# Fitting a minibinder to a phenol hydroxylase subunit

The surface to be covered is a set of strands bordered by helices and loops, where hydrophobic side chains lie among arginines and glutamates. It belongs to a phenol hydroxylase subunit from Emcibacteraceae, possibly just one domain of that protein, and the binder is a miniprotein of 84 residues. All structures and binding effects here are computed, and none is measured in a laboratory.

Target sequence: MMGDLPLDERDRLIGFEKTATIIGIRRNRFIEFEFTVGAPELTVELVMPLAAFREFCELNHVRTVTTKADVKKDYEQLIWREGRGRDTLLSR

Starting binder: SSEEERIKELRRLLAPILENIVESVEKSGGMKAILKELKAQGNKELRELLTARVKIPGTDEAVTNLINDSFRENMEEFMKSLLQ

Here is the predicted structure of the unmutated complex.
């Protein structure tokens, strides 16, 4: 299954390169980001919490995640806050 | 009209990509997470948190807005199904 994508899945994904650019943090919880697919670019603006954003990026095989400079502090603060409350990183 | 023909062709080309994006939002739990936050906080600004906007370089803004309306309707229909 993982080595053989169905034809329908291949058509849906189209094999375009995908990137995400974080452009805002809303209500101290939601990541507002631009999701870009392909060339020519198709850009969709989406909003979701950090956990959903991470899963979204994994599902779409996002190659690059970029954070706009004026959002970087708020994004890092969100990451720290969410990691602190859910710091269950496995010990090595 | 030629505008209608252009919109039809763009929808045909973009439909699978937009469908994959909607599916990814569903699978990631993004819509359910937004709904949970709105209920917990009593927020009535549902559309602001659900706004999805498509940007297509080189495409007339009027055509882009029609595609955005279609994409937003698909997201809203999915949201309504979750609220049932």
């Amino acid at each position: 299954m993982m080595g053989d994508l169905p034809l329908d899945e291949r058509d849906r994904l189209i094999g375009f390169e995908k990137t995400a650019t974080i452009i805002g943090i809303r209500r101290n919880r939601f990541i507002e980001f631009e999701f870009t697919v392909g060339a020519p670019e198709l850009t969709v603006e989406l909003v979701m919490p950090l956990a959903a954003f991470r899963e979204f990026c994994e599902l779409n095989h996002v190659r690059t995640v970029t954070t706009k400079a004026d959002v970087k502090k708020d994004y890092e603060q969100l990451i720290w806050r969410e990691g602190r409350g859910r710091d269950t990183l496995l010990s090595r | 009209s030629s505008e209608e023909e252009r919109i039809k062709e763009l929808r045909r080309l973009l439909a699978p990509i937009l469908e994959n994006i909607v599916e990814s939002v569903e699978k990631s739990g993004g819509m359910k997470a937004i709904l949970k936050e709105l209920k917990a906080q009593g927020n009535k600004e549902l559309r602001e948190l659900l706004t999805a906007r498509v940007k297509i370089p080189g495409t007339d803004e009027a055509v882009t807005n029609l595609i955005n309306d279609s994409f937003r309707e698909n997201m809203e229909e999915f949201m309504k199904s979750l609220l049932q």

Each variant is made from the best design so far, called the parent sequence, and is compared with it. Residues belong to the binder unless they are identified as the target's.

## The binder's helices and first strand

It would seem that Ile17→Met + Glu37→Leu, in the first and second helices, leaves predicted affinity for the target lower. Neither this variant nor the starting binder can be placed reliably on the target, so contacts cannot explain the loss.

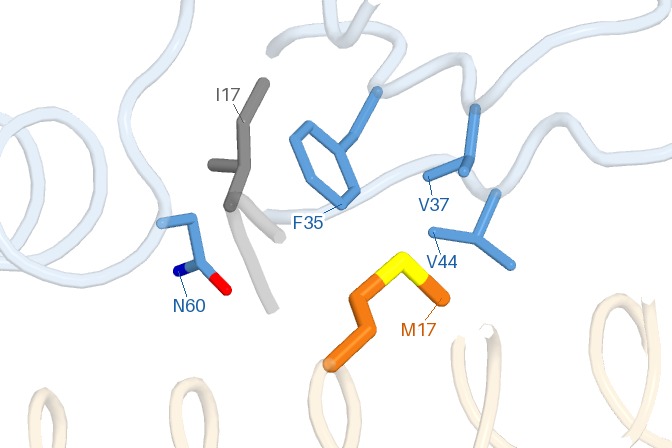
Ile17→Met near target Phe35, Val37 and Val44, with the old binder laid onto the new pose, the old side chain gray, the new one orange and target residues blue. In every panel, a dashed line is a polar contact in that particular model; the text goes by what most predictions agree on, which may be fewer bonds.

Basically, Asn20→Arg pushes modelled binding nowhere in particular. The first helix gains a long, positive side chain, but the binder's position remains uncertain and the substitution is not kept.

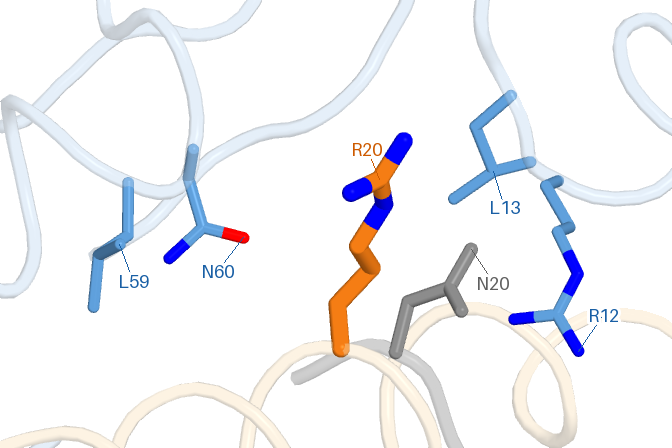
Asn20→Arg with target Arg12, Leu13, Leu59 and Asn60.

Here is the call for Ile17→Arg + Ala33→Val + Phe71→Tyr: predicted binding is down. The substitutions fall in the first, second and fourth helices. Trading a hydrophobic isoleucine for a charge could be costly, but no dependable structure supports that guess.

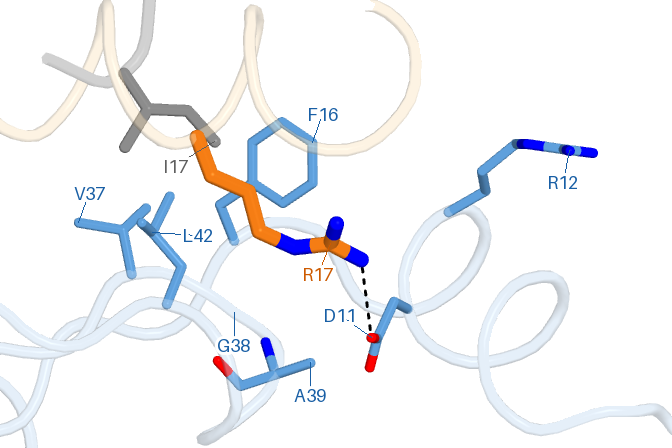
Ile17→Arg with target Asp11, Phe16, Val37 and Leu42.

For Ala33→Trp + Glu45→Lys + Arg53→Phe, the computed consequence for complex formation is a loss. The second helix and first strand gain aromatic rings, and a charge reverses in the third helix. With the binding geometry unresolved, the cause stays open.

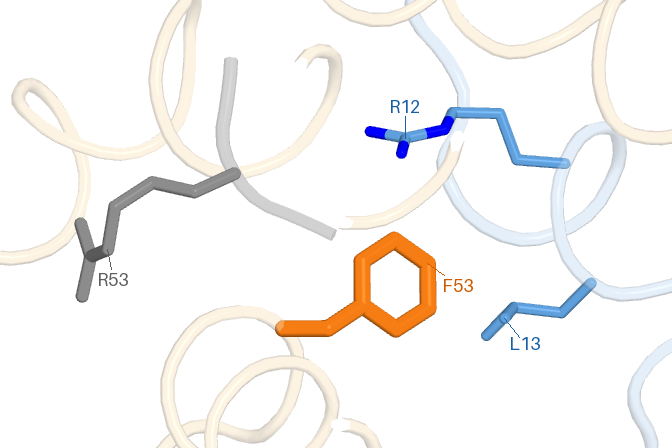
Arg53→Phe near target Arg12 and Leu13, with the old binder laid onto the new pose.

It would seem that Leu49→Gln, in the third helix, lowers the expected affinity. There are no trustworthy contacts to inspect, but glutamine is polar and similar to leucine in size, which suggests that this position prefers a hydrophobic side chain.

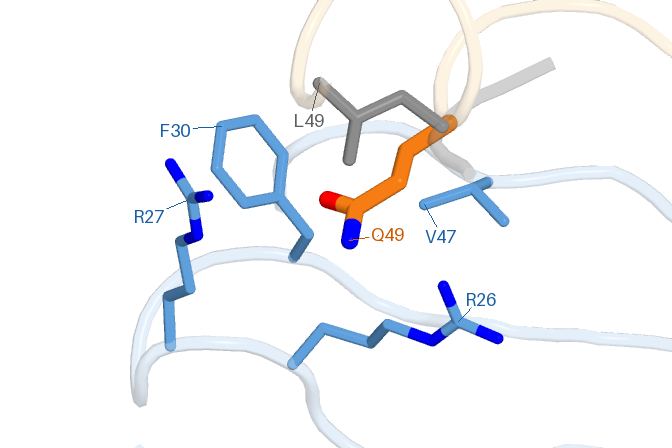
Leu49→Gln with target Arg26, Arg27, Phe30 and Val47.

## Around target Phe30, Met48 and Glu55

Basically, Gly30→Ala pushes predicted binding upward. The binder now takes a well-defined position, with Ala30 of the second helix resting against target Met48. Alanine adds a small hydrophobic surface and favors a helix more than glycine does, and either property may help. This variant becomes the parent sequence.

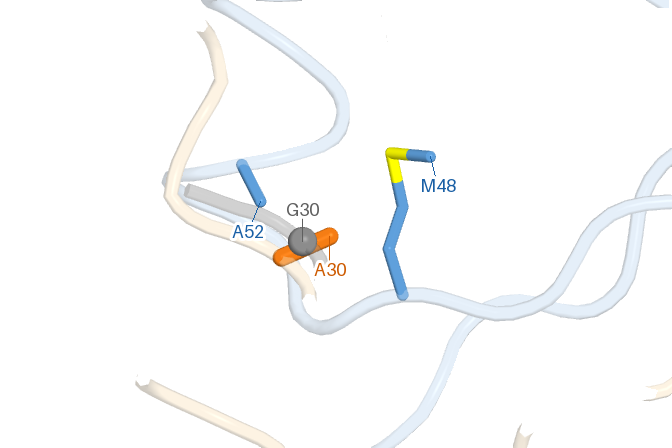
Gly30→Ala with target Met48 and Ala52.

Here is the call for Ser28→Phe + Glu37→Gln + Glu48→Asp: modelled binding is sharply down. In the parent sequence, the loop residue Ser28 nestles against target Ala52, Glu55 and Phe56, Glu37 lies on target Phe30, and Glu48 grazes target Arg26. The variant loses its reliable placement. A ring may not fit where serine sits, although that substitution is not tested alone.

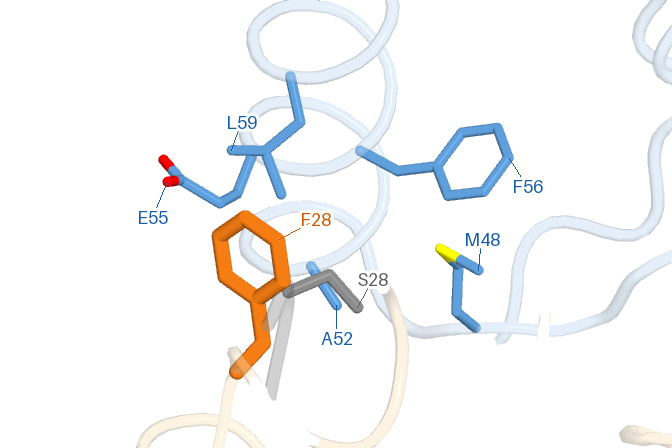
Ser28→Phe near target Ala52, Glu55 and Phe56, with the variant laid onto the earlier design's pose.

For Leu49→Trp + Arg53→Ile, the predicted consequence is a large loss of binding. Beforehand, Leu49 contacts target Phe30 and Val47, and Arg53 pairs with target Glu45 through a backbone hydrogen bond. Afterward, no clear arrangement emerges. Isoleucine could in principle make the same backbone bond, so tryptophan's bulk and the missing arginine side chain are both suspects.

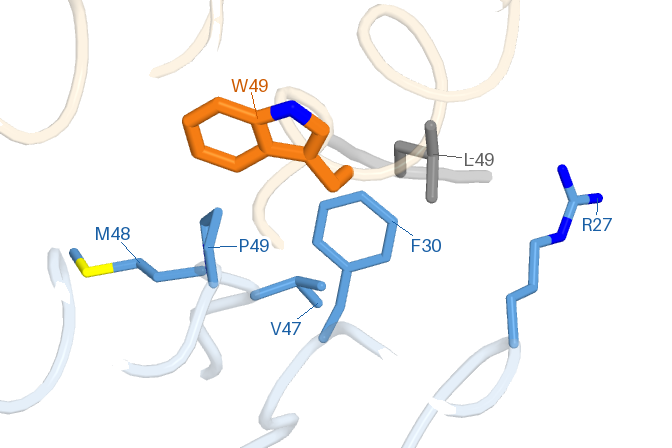
Leu49→Trp with target Arg27, Phe30, Val47 and Met48.

## The target's strands and their charged borders

It would seem that Ala15→Val + Ile17→Met + Ile34→Ala leaves computed affinity higher. Position 15 has no lasting target contact either way. Ile17 touches target Val37 and Leu42, whereas the longer, flexible methionine also reaches target Phe35 and Val44. Shrinking residue 34 gives up target Phe30 for a glancing contact with target Pro49.

The whole binder also shifts, gaining salt bridges from Arg6 to target Glu41 and from Glu9 to target Arg12, while Val25 leaves target Leu46 and Phe56. Met17 seems to suit its hydrophobic patch, but it also appears in the unsuccessful first variant and cannot take sole credit. All three substitutions are carried forward.

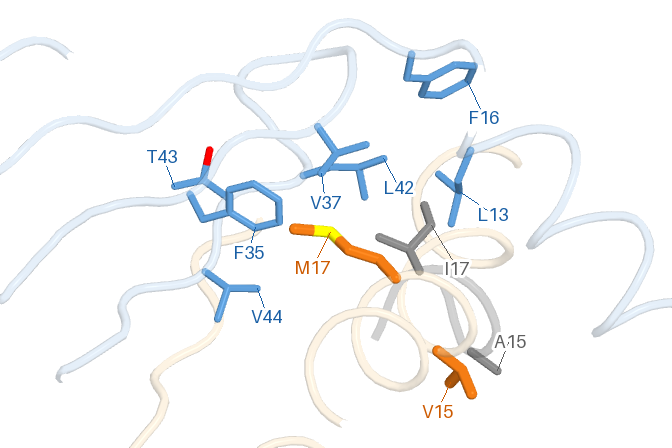
Ile17→Met and Ala15→Val with target Phe35, Val37, Leu42 and Val44.

Basically, Glu9→Tyr + Ser24→Thr + Glu48→Trp pushes expected binding downward. Thr24 retains serine's contact with target Phe56 and hydrogen bond to target Asn60. However, Glu9 and Glu48 lose their salt bridges to target Arg12 and Arg27, respectively. Tyr9 only brushes target Leu5, while Trp48 spreads over target Arg26, Arg27, Phe30 and Val47. The added packing may not repay the lost charge pairs.

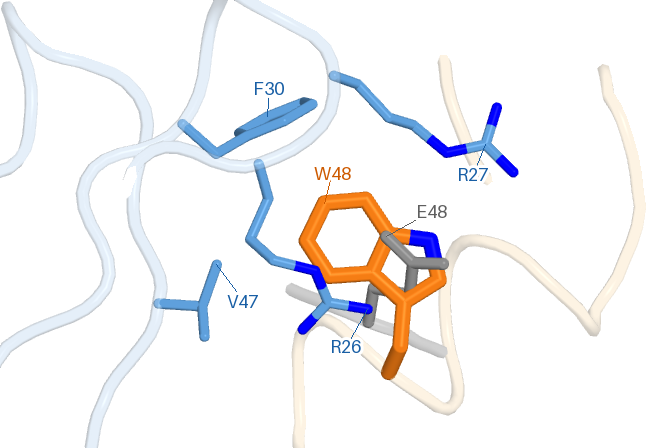
Glu48→Trp with target Arg26, Arg27, Phe30 and Val47.

Here is the call for Arg6→Lys + Ala30→Val + Glu37→Met: predicted binding is steeply down. In the parent sequence, Arg6 and Glu37 form salt bridges with target Glu41 and Arg29. Ala30 sits against target Ala51 and Ala52, its backbone hydrogen-bonded to target Glu55. The variant has no convincing placement, perhaps because valine crowds this close approach, or because the charge pairs are disturbed.

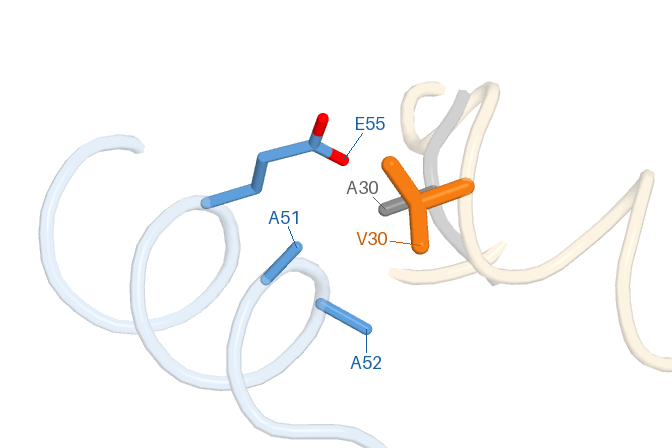
Ala30→Val with target Ala51, Ala52 and Glu55.

For Leu49→Val, the modelled consequence for complex formation is essentially no difference. Leucine touches target Phe30, Met48 and Pro49. Valine keeps only target Phe30, while Ala34 settles against target Pro49. Given the earlier loss with glutamine, hydrophobic character may matter more here than reach. The parent sequence keeps leucine.

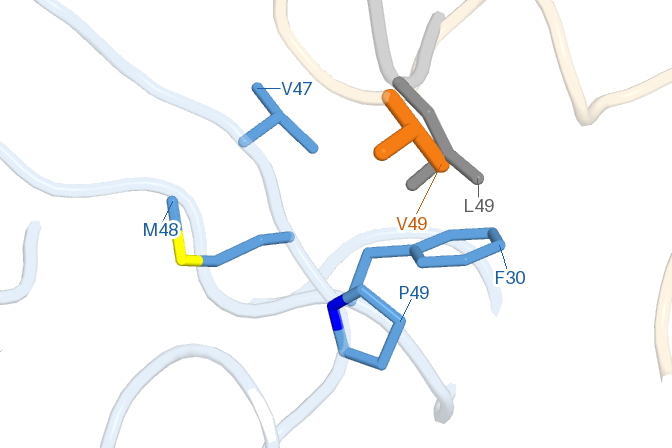
Leu49→Val with target Phe30, Val47, Met48 and Pro49.

## The turn into the binder's second helix

It would seem that Ser28→Ile + Ala30→Val leaves predicted affinity far lower. Both original residues hydrogen-bond to target Glu55, and the variant cannot be positioned with confidence. Every variant that enlarges Ser28 or Ala30 fares badly, which suggests tight space, although neither enlargement is tried alone.

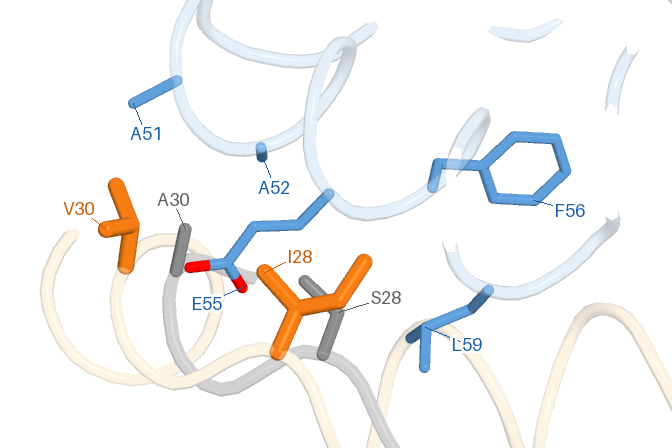
Ser28→Ile and Ala30→Val with target Ala51, Ala52, Glu55 and Phe56.

Basically, Gly29→Glu + Ala33→Lys pushes computed binding upward. The contacts do not explain it: the backbone hydrogen bond from residue 29 to target Glu55 gives way to a light touch, and residue 33 has no steady partner on the target before or after. Glutamate and lysine one turn apart might stabilize the second helix. Both join the parent sequence.

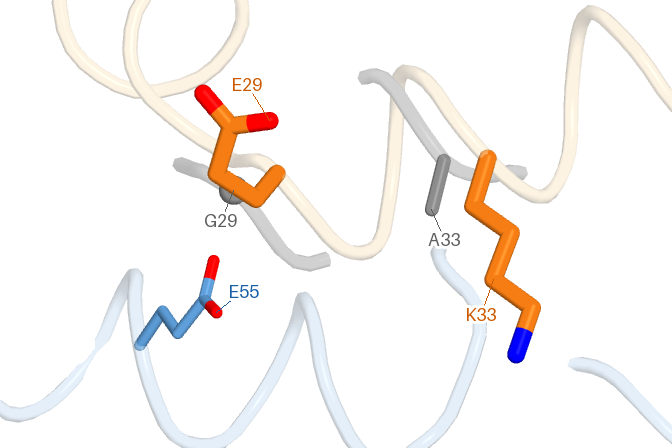
Gly29→Glu and Ala33→Lys with target Glu55.

## The binder's first helix and the interface margins

Here is the call for Met17→Trp + Asn43→Pro + Ala52→Leu: expected binding is markedly down. Trp17 keeps methionine's partners and adds target Thr43, Leu52 presses more firmly on target Val44 and Leu46, and loop residue 43 loses a faint contact with target Arg29. Elsewhere, Pro16 and Glu23 lose target Arg10, and Leu18 loses target Val44. The larger side chains may displace their neighbors, or proline may strain the loop.

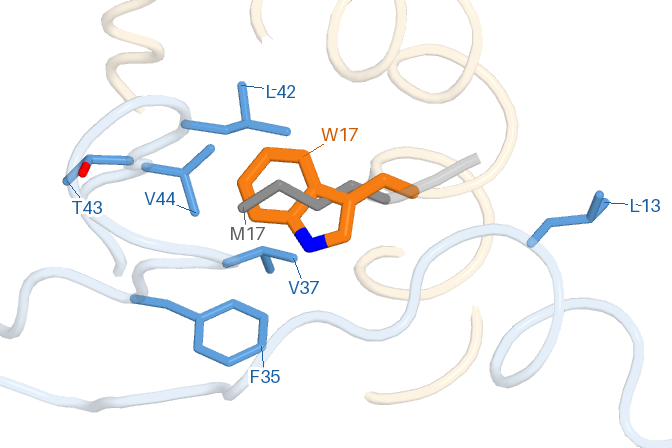
Met17→Trp with target Phe35, Val37, Leu42, Thr43 and Val44.

For Ala62→Ser, in the second strand, the predicted consequence is a loss of binding. Neither residue keeps in contact with the target, so the interface offers no explanation.

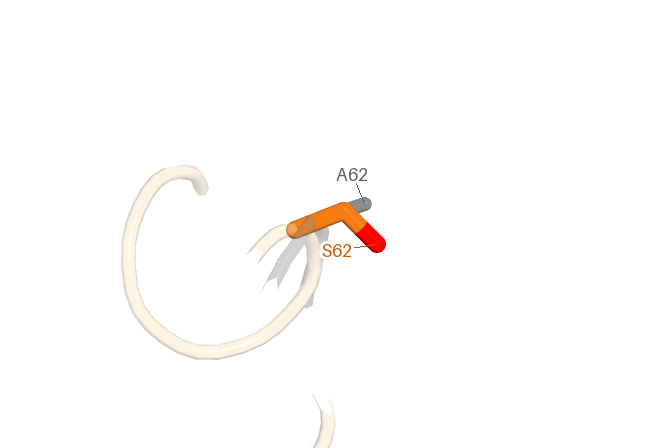
Ala62→Ser, with no target residue close enough to draw.

It would seem that Asn20→Gly leaves modelled affinity about where it was. A hydrogen bond to target Arg10 disappears, as does the contact of Pro16 with that arginine. Since Asn20→Arg is also neutral, this position appears tolerant. The parent sequence retains asparagine.

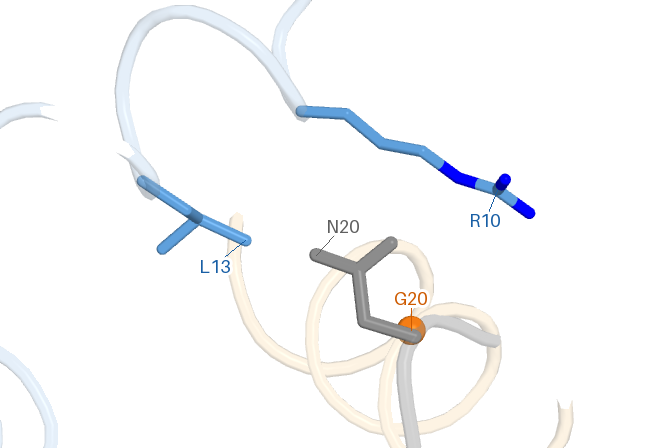
Asn20→Gly with target Arg10 and Leu13.

Basically, Glu23→Ile + Val25→Leu + Pro57→Asn pushes predicted binding downward. Residue 23 gives up its salt bridge to target Arg10, residue 25 still only skims target Met48, and loop residue 57 loosens against target Glu41. New salt bridges elsewhere, including Glu19 to target Arg12, apparently do not compensate.

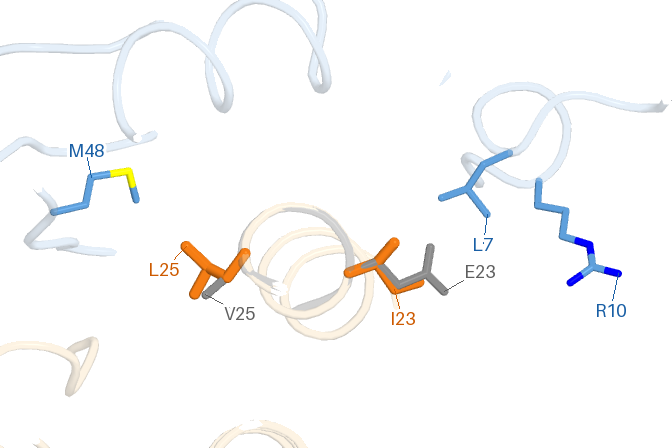
Glu23→Ile and Val25→Leu with target Leu7, Arg10 and Met48.

Here is the call for Glu19→Lys + Ala62→Ser + Ser81→Glu: computed binding is up by a large margin. Glu19 only grazes target Arg10, and none of the new residues holds a target contact, so direct interactions do not explain the gain. Elsewhere, Leu46 gains target Arg27 and Phe30, and Leu49 gains target Arg27, while some contacts vanish, including a salt bridge from Lys55 to target Glu34. Because Ala62→Ser alone is unfavorable, the benefit probably comes from the other substitutions or from the combination. All three are kept.

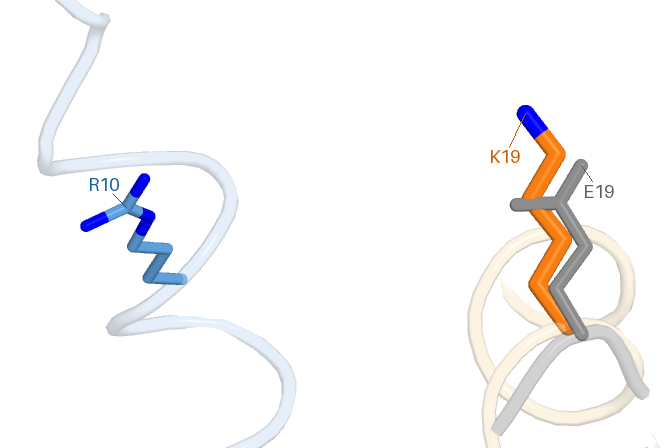
Glu19→Lys with target Arg10.

## The whole interface

This last variant is the best design overall, with a confidently modelled interface and far better predicted binding than the start. It carries Ala15→Val + Ile17→Met + Glu19→Lys + Gly29→Glu + Gly30→Ala + Ala33→Lys + Ile34→Ala + Ala62→Ser + Ser81→Glu.

Final binder: SSEEERIKELRRLLVPMLKNIVESVEKSEAMKKALKELKAQGNKELRELLTARVKIPGTDESVTNLINDSFRENMEEFMKELLQ

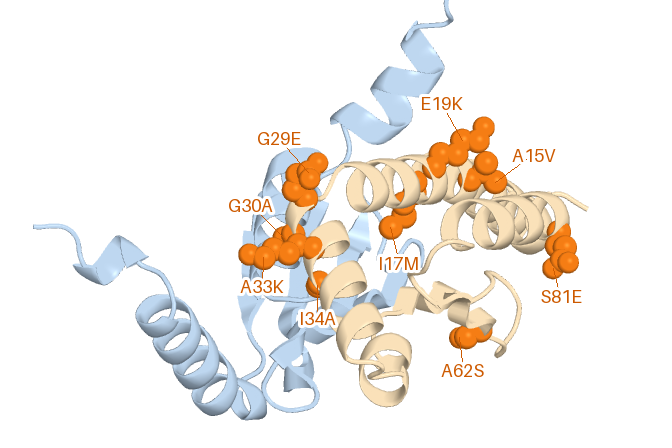
The final complex, with the target pale blue, the binder pale orange and side chains that differ from the start as orange spheres.

The predictions favor a hydrophobic face on the first helix. Leu10, Leu13 and Leu14 gather around target Leu42, while Met17 and Ile21 cover target Phe35 and Val44. A second hydrophobic group, Leu46, Leu49 and Leu50, surrounds target Phe30, with Met31 against target Met48. The backbones of Thr51 and Arg53 pair with the target strand at Val47 and Glu45.

Along the target helix bearing Glu55 and Asn60, the predictions favor the small residues Ser24, Ser28 and Ala30, which approach closely and form hydrogen bonds. At the borders they favor complementary charges, with Arg6 facing target Glu41 and binder Glu45 facing target Arg27.

The predictions disfavor glutamine at position 49, where valine is tolerated, and prefer alanine to glycine at 30. On the less certain evidence of combined substitutions, they also favor avoiding tryptophan at 17 or 49, hydrophobic replacements for salt-bridging glutamates, and bulky or branched side chains at 28 and 30.